# Reading a Helix Against a Response Regulator Domain

The surface this binder covers has a cluster of aspartates and a lysine at its centre, with loops around them and a partly hydrophobic helix alongside. It belongs to a response regulatory domain-containing protein from Planctomycetota.

The target sequence: MATLLLADDNRNIREFCRRELEDEGYQVIVARDGGEALRLTSRLRPDLVILDICMPGIDGLEAVARIKTTQPDLPVVFFTSFDDACTRDERSCHATACVEKRHDLTELKRVVANALRSRRESQPYRLGLPPAVLGASPTT

The starting design, a minibinder of 94 residues: PPPAARAGLRRRRVELRAPKPRGRGGPVSAAEVERRARAYLERHVPDVPLEVTVREEDGHYVFTVVFYSDDEREVSRVHDLVFSFVIELYREQQ

This is the structural model for those sequences.
Amino acid sequence: MATLLLADDNRNIREFCRRELEDEGYQVIVARDGGEALRLTSRLRPDLVILDICMPGIDGLEAVARIKTTQPDLPVVFFTSFDDACTRDERSCHATACVEKRHDLTELKRVVANALRSRRESQPYRLGLPPAVLGASPTT
Amino acid sequence: PPPAARAGLRRRRVELRAPKPRGRGGPVSAAEVERRARAYLERHVPDVPLEVTVREEDGHYVFTVVFYSDDEREVSRVHDLVFSFVIELYREQQ
Repeated sequence: MATLLLADDNRNIREFCRRELEDEGYQVIVARDGGEALRLTSRLRPDLVILDICMPGIDGLEAVARIKTTQPDLPVVFFTSFDDACTRDERSCHATACVEKRHDLTELKRVVANALRSRRESQPYRLGLPPAVLGASPTT
Repeated sequence: PPPAARAGLRRRRVELRAPKPRGRGGPVSAAEVERRARAYLERHVPDVPLEVTVREEDGHYVFTVVFYSDDEREVSRVHDLVFSFVIELYREQQ
């Protein structure tokens, strides 16, 4: 069971998305702004973070940069109506994906599942080897 | 040449398409949804003149909001408010 953190300053959007993601089988932690997202990500260490970009105070672009400083392998997905920033602001390169806000959450759910699968597939157990044998990867 | 270039502000258009709610209250007319959406947006963005229209198309409401702004964060906020209104509309029809 994966734990998601969802950050958005709009209560209706937060609650709607939380329920939809919980129905998919995730545990969902919510944050009301970027500062809370940073604090909860550090303390609770979710498996994936979903961020809006336009949040008061610390916005999603600053938040993803700071998250990746301390947890570089933590997938971060933007879920935002400000998706042009995903192609124009260089800080967006820290995010795993950018998903436009739509009433139909099919794309968000797909992107989240793909990002979690990719993280899991980078684990040594995928090869059936003990962690100490990490495929001799340091030699390549 | 067009009026969309007024005063150096860009004409912005937010569109959101949402299926009509299947709730117990029956269908609400597009005109009533539009009136409610306009009131909702005016409460939350009182300083920006917004042209709000809602039409019906293939079992959906189509929300269109037109306004003038050079501020991308303002455009994002308007989009989020339309989305938030749709969520409230669905909740009321359950």

The binder meets this surface with its third helix. Each round makes one or two substitutions in the working design, meaning the best so far, and is judged against it. All structures and effects here are computed predictions, and none has been confirmed by experiment.

## The middle of the binding helix and its flanks

What happens with Ser76Asn, in the binder's third helix? The predicted effect is negative. Asparagine still rests against target Cys54 and hydrogen-bonds to target Ser81, but the backbone hydrogen bond to Ser81 disappears. The binder shifts, and its residues 72 and 76 both lose touch with target Phe82, suggesting that the larger side chain fits poorly.

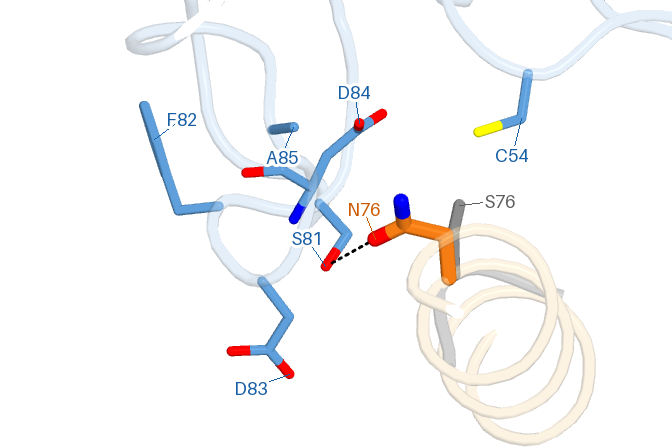
Ser76Asn beside target Cys54, Ser81 and Phe82, with the old side chain gray, the new one orange and target residues blue. Only one of the repeated predictions is pictured each time, with dashes for its possible hydrogen bonds; some don't hold up in repeat predictions, and the text doesn't count them.

How about Pro19Tyr + His79Gln, in the first strand and third helix? Together they have a negative predicted effect. Proline only grazes target His103, and tyrosine finds no lasting partner. Histidine lies against target Ser81 and Lys101, whereas glutamine keeps only Ser81. Losing the lysine contact may matter, but neither substitution is tested alone.

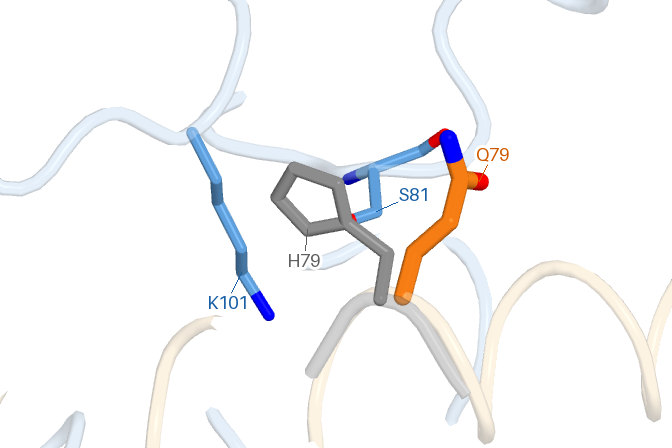
His79Gln with target Ser81 and Lys101.

What does Asp80Asn do, removing a charge in mid-helix while keeping nearly the same shape? Its predicted effect is strongly negative. The aspartate forms a salt bridge with target Lys101, hydrogen-bonds to Ser81 and touches Ile13, while sitting near the target's like-charged Asp8, Asp9 and Asp52. Asparagine keeps Ile13, but trades the salt bridge for a hydrogen bond and loses Ser81. Binder Glu72 also leaves target Phe82. Any relief from repulsion appears to be outweighed.

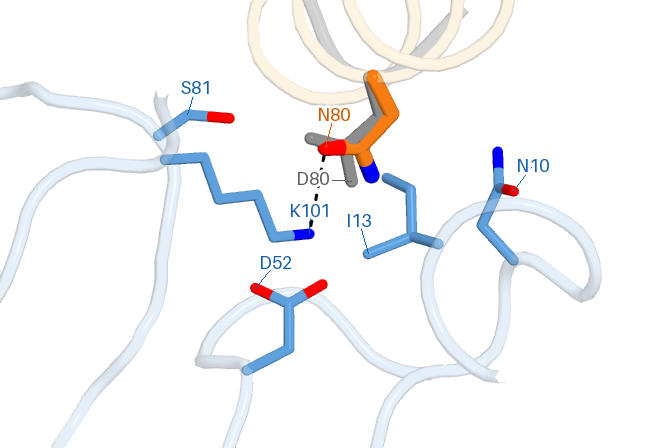
Asp80Asn among target Ile13, Asp52, Ser81 and Lys101.

And Glu72Ser + Ser84Lys, on either side of that position? The prediction is strongly negative. Beforehand, Glu72 leans on target Phe82 near the like-charged Asp84, and binder Ser84 hydrogen-bonds to target Asn12. Afterwards, the binder cannot be placed reliably, so there are no new contacts to read, and the blame cannot be divided.

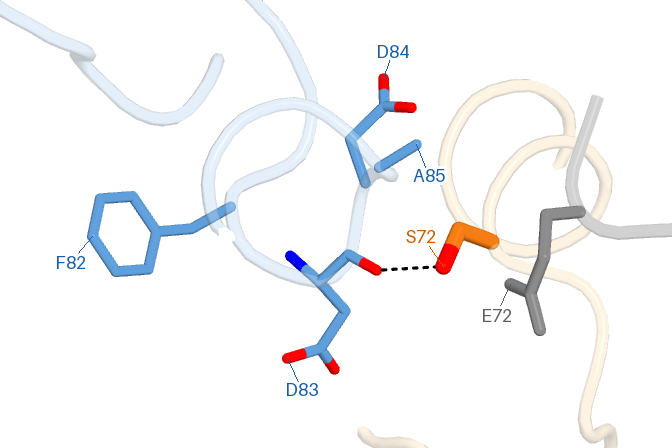
Glu72Ser near target Phe82, Asp83 and Asp84.

## Around target Lys101 and Ile13

What follows from Phe83Leu, a smaller hydrophobic side chain in the third helix? The predicted effect is positive, and Leu83 enters the working design. Phenylalanine touches target Ile13, Phe16, Phe79, Lys101, Arg102 and His103. Leucine gives up Phe16 and Phe79 and keeps the rest. The contacts alone do not explain the gain, though leucine may settle into the space more easily than a rigid ring.

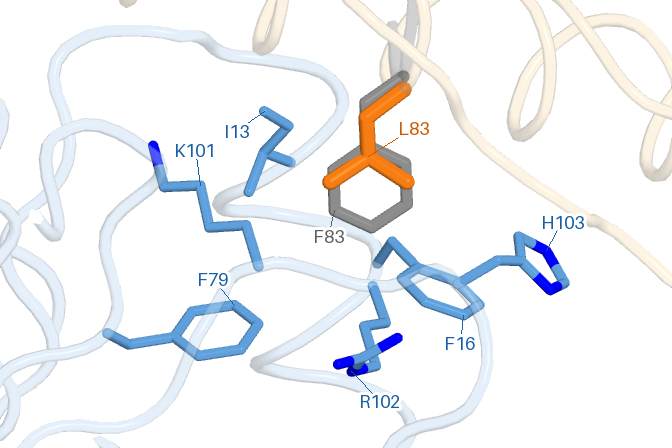
Phe83Leu amid target Ile13, Phe16, Phe79, Lys101, Arg102 and His103.

How does Asp80Gln fare, with a longer, neutral side chain? It comes out strongly negative in the prediction. Glutamine touches and hydrogen-bonds to target Lys101, but the salt bridge, the bond to target Ser81 and the contact with target Ile13 are gone. With both amides faring badly, the site seems to prefer a short, charged group.

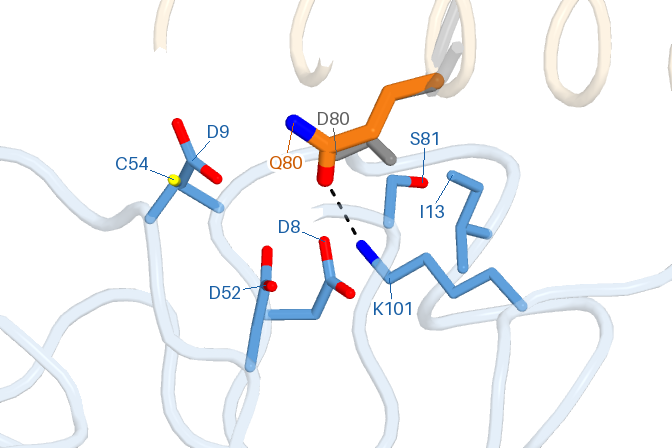
Asp80Gln with target Asp8, Asp9, Asp52, Ser81 and Lys101.

What of Ser76Arg + Leu83Val, which enlarges one helix side chain and shrinks another? The pair has a strongly negative predicted effect. Arginine makes a salt bridge to target Asp83 and touches Ser81, but loses serine's hydrogen bonds and its contacts with target Cys54 and Phe82. Valine keeps target Ile13 and Arg102 while dropping Lys101 and His103. Binder Asp80 also loses its bond to Ser81, and binder Glu72 nears the like-charged Asp83. The new salt bridge apparently cannot repay all this.

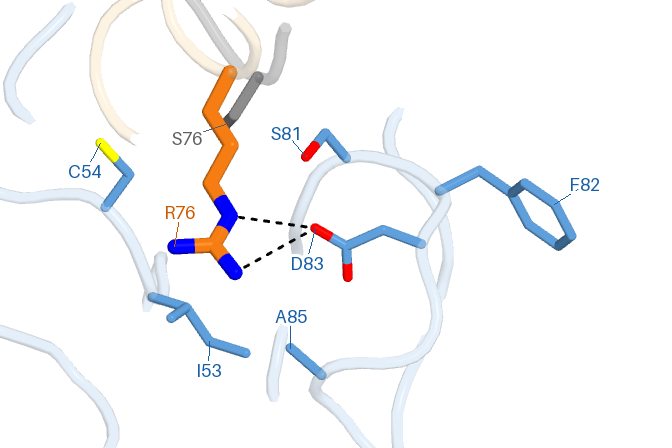
Ser76Arg near target Cys54, Ser81, Phe82 and Asp83.

What if Leu83Glu puts a charge at this helix position? A large negative effect is predicted. Leucine nestles among target Ile13, Lys101, Arg102 and His103, but with glutamate no dependable arrangement of the complex emerges. Basic neighbours might seem to invite an acid, yet lysine and arginine also have long hydrocarbon stems, and this spot probably calls for nonpolar packing.

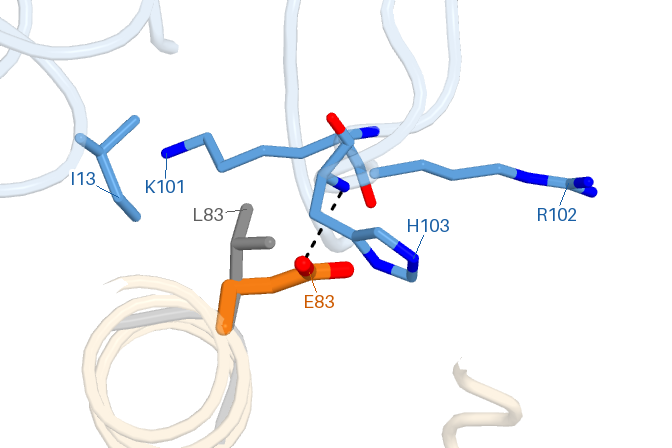
Leu83Glu with target Ile13, Lys101, Arg102 and His103.

Where does Asp80Pro lead? The predicted effect is strongly negative. The binder's position on the target becomes uncertain. Proline has no carboxylate to offer target Lys101 and Ser81, and it lacks the backbone amide hydrogen that a helix uses to hold its shape. Either could contribute.

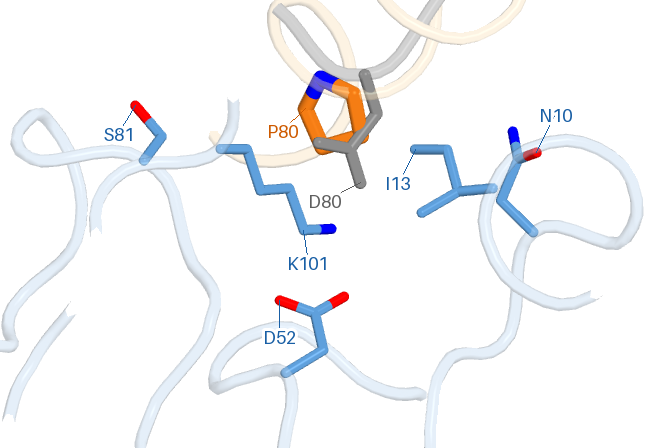
Asp80Pro near target Ile13, Asp52, Ser81 and Lys101.

## Toward the ends of the binding helix

What comes of Glu42Arg + Arg91Trp, in the second helix and late in the third? The effect is predicted to be positive, and both join the working design. Position 42 makes no stable contact with the target before or after. Arg91 by now only brushes target Asn12, whereas tryptophan lies across Asn12, Glu15 and Phe16. A broad ring covering the target's helix is the likelier cause, although this round does not isolate it.

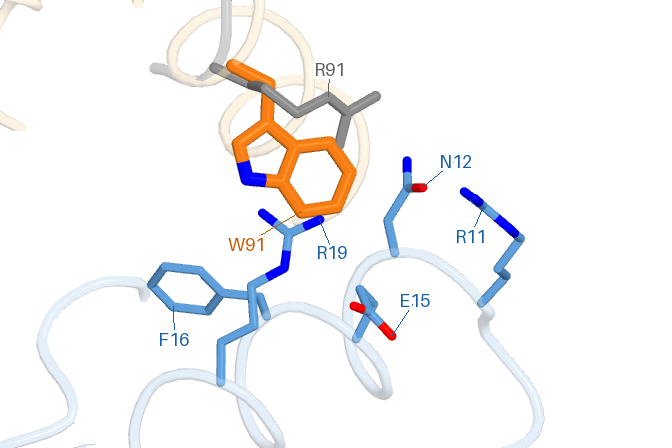
Arg91Trp beside target Asn12, Glu15, Phe16 and Arg19.

How does the design respond to Ser76Ile, nearer the start of the binding helix? Here the predicted effect is negative. Isoleucine keeps the contact with target Cys54 but loses the hydrogen bonds to target Ser81, and binder Glu72 parts from target Phe82. As with asparagine and arginine, a larger residue fails to reproduce serine's bonding, which points to a preference for a small polar group.

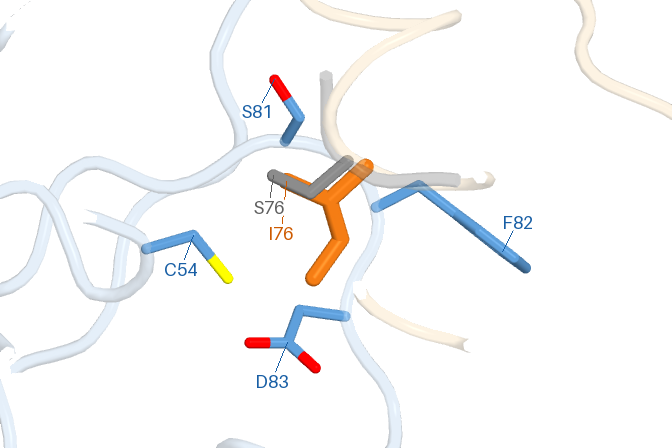
Ser76Ile with target Cys54, Ser81 and Phe82.

And Glu72Pro, a turn earlier in the helix? The predicted effect is about neutral, so the working design keeps glutamate. Its contact with target Phe82 vanishes and proline makes no steady replacement, so that contact seems to count for little. Proline is also generally easier to accommodate near a helix's beginning than in its middle.

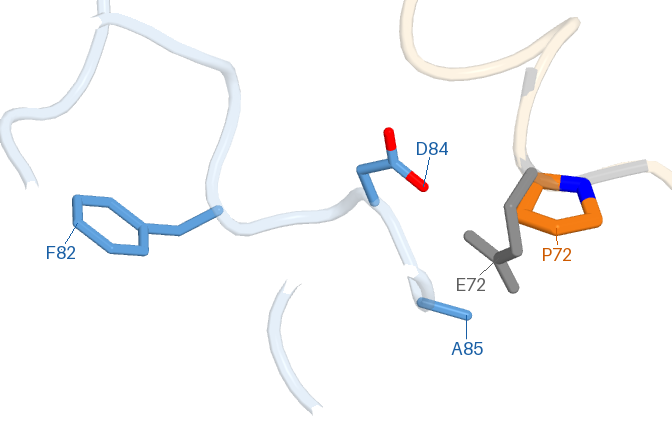
Glu72Pro near target Phe82, Asp84 and Ala85.

## The binder's first strand and nearby loop

What does Arg17Val do in the first strand? The prediction is essentially unchanged, and the substitution is not kept. Neither residue holds a contact with the target. Valine generally suits strands, but no benefit shows here.

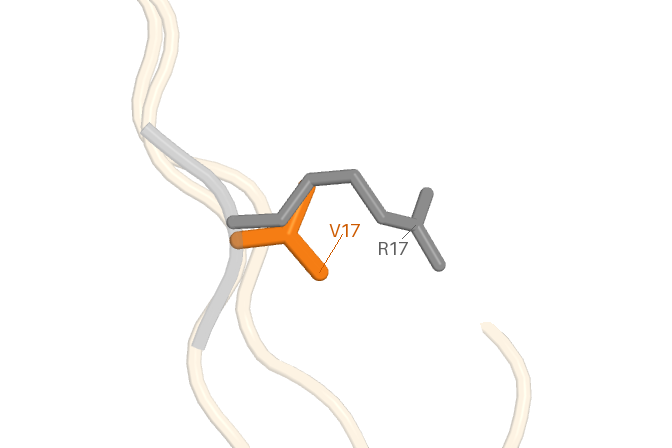
Arg17Val, with no target residue near enough to draw.

What about Arg22Phe, in a loop? Its predicted effect is roughly neutral, and arginine stays. Neither side chain engages the target consistently, so the aromatic ring presumably has no target surface to cover.

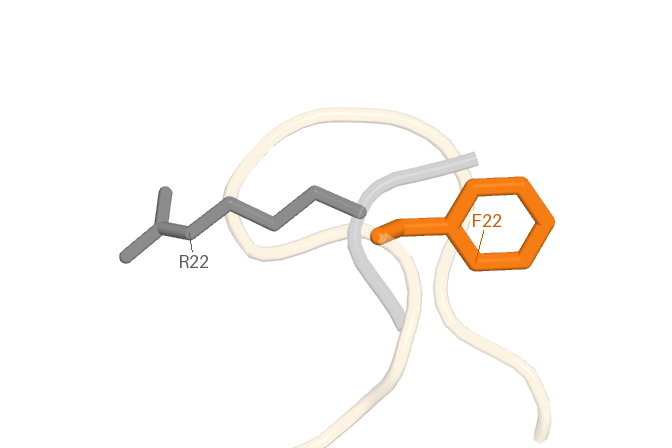
Arg22Phe, with no target residue within drawing range.

## The aspartate cluster and the target's helix

What happens with Asp80Arg + Glu88Gln, both on the binding helix? A strongly negative effect is predicted. In the working design, Asp80 pairs with target Lys101 and Glu88 hydrogen-bonds to target Asn12, while the variant has no trustworthy placement. Arginine might look suited to the target's aspartates, but it would also bring bulk and positive charge to Lys101. That reading fits the other substitutions at position 80, though Glu88Gln may share responsibility.

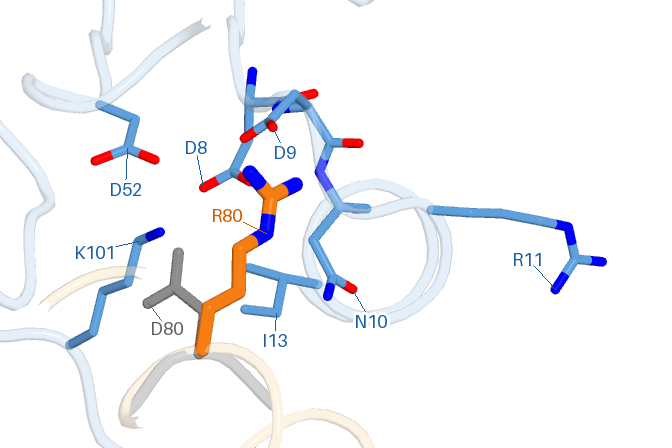
Asp80Arg, overlaid on the earlier design's pose, with target Asp8, Asp9, Asp52 and Lys101.

How do the hydrophobic swaps Leu83Val + Ile87Leu turn out, a helical turn apart? Their joint predicted effect is strongly negative. Valine retains only target Ile13. Position 87 keeps target Ile13 and Phe16 but exchanges Asn12 for His103, which binder Pro19 now also touches. Farther off, binder Ser76 loses its hydrogen bonds to target Ser81, and binder Trp91 loses target Glu15. Modest changes of shape seem to travel along the helix, though their separate shares are unknown.

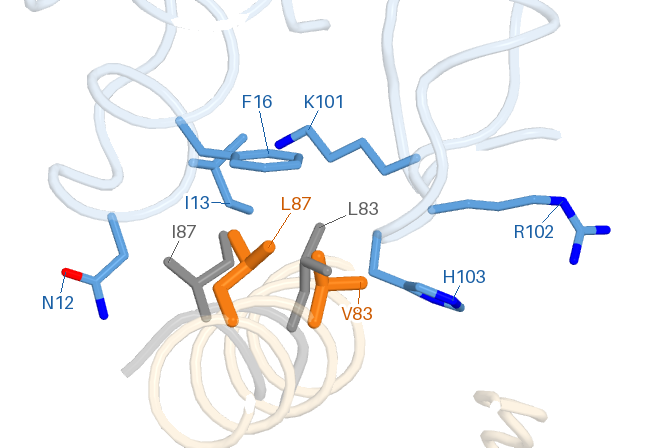
Leu83Val + Ile87Leu among target Asn12, Ile13, Phe16, Lys101, Arg102 and His103.

## The whole interface

The best design overall carries Glu42Arg + Phe83Leu + Arg91Trp. Relative to the start, the predicted effect is strongly positive, and the interface is modelled with confidence.

Its sequence: PPPAARAGLRRRRVELRAPKPRGRGGPVSAAEVERRARAYLRRHVPDVPLEVTVREEDGHYVFTVVFYSDDEREVSRVHDLVLSFVIELYWEQQ

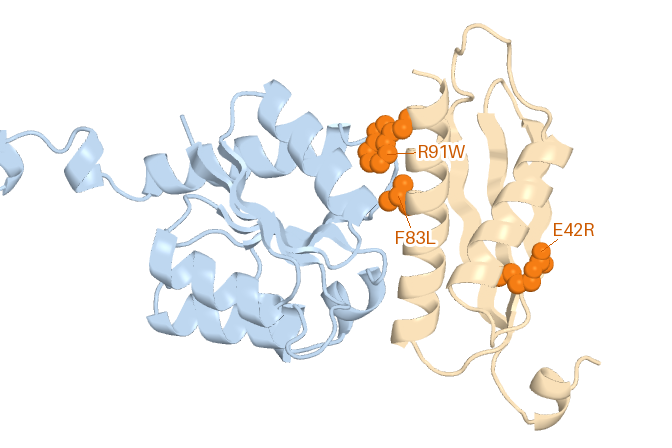
The final complex, with the target pale blue, the binder pale orange and the side chains that differ from the start as orange spheres.

So what does this target want from a binder? The predictions favor a helix with aspartate at position 80, bonded to target Lys101 and Ser81 despite the acidic surroundings, and a small serine at 76 that also bonds to Ser81. Next to this polar core they favor fitted hydrophobic side chains: leucine at 83, isoleucine at 87 and tryptophan at 91, covering the target from His103 across Ile13 to Phe16. The evidence for 87 and 91 comes only from paired substitutions, as does that for keeping binder His79 against target Lys101 and binder Ser84 and Glu88 bonded to target Asn12. Binder Val86 and Tyr90 touch target His103 but remain untested.

The predictions disfavor replacing binder Asp80, enlarging Ser76 or putting an acid at 83, and valine at 83 fares badly in both pairings tried. The single substitutions at binder positions 17, 22 and 72 make little difference, so the side chains to choose most carefully appear to be those facing the target from position 76 to 91.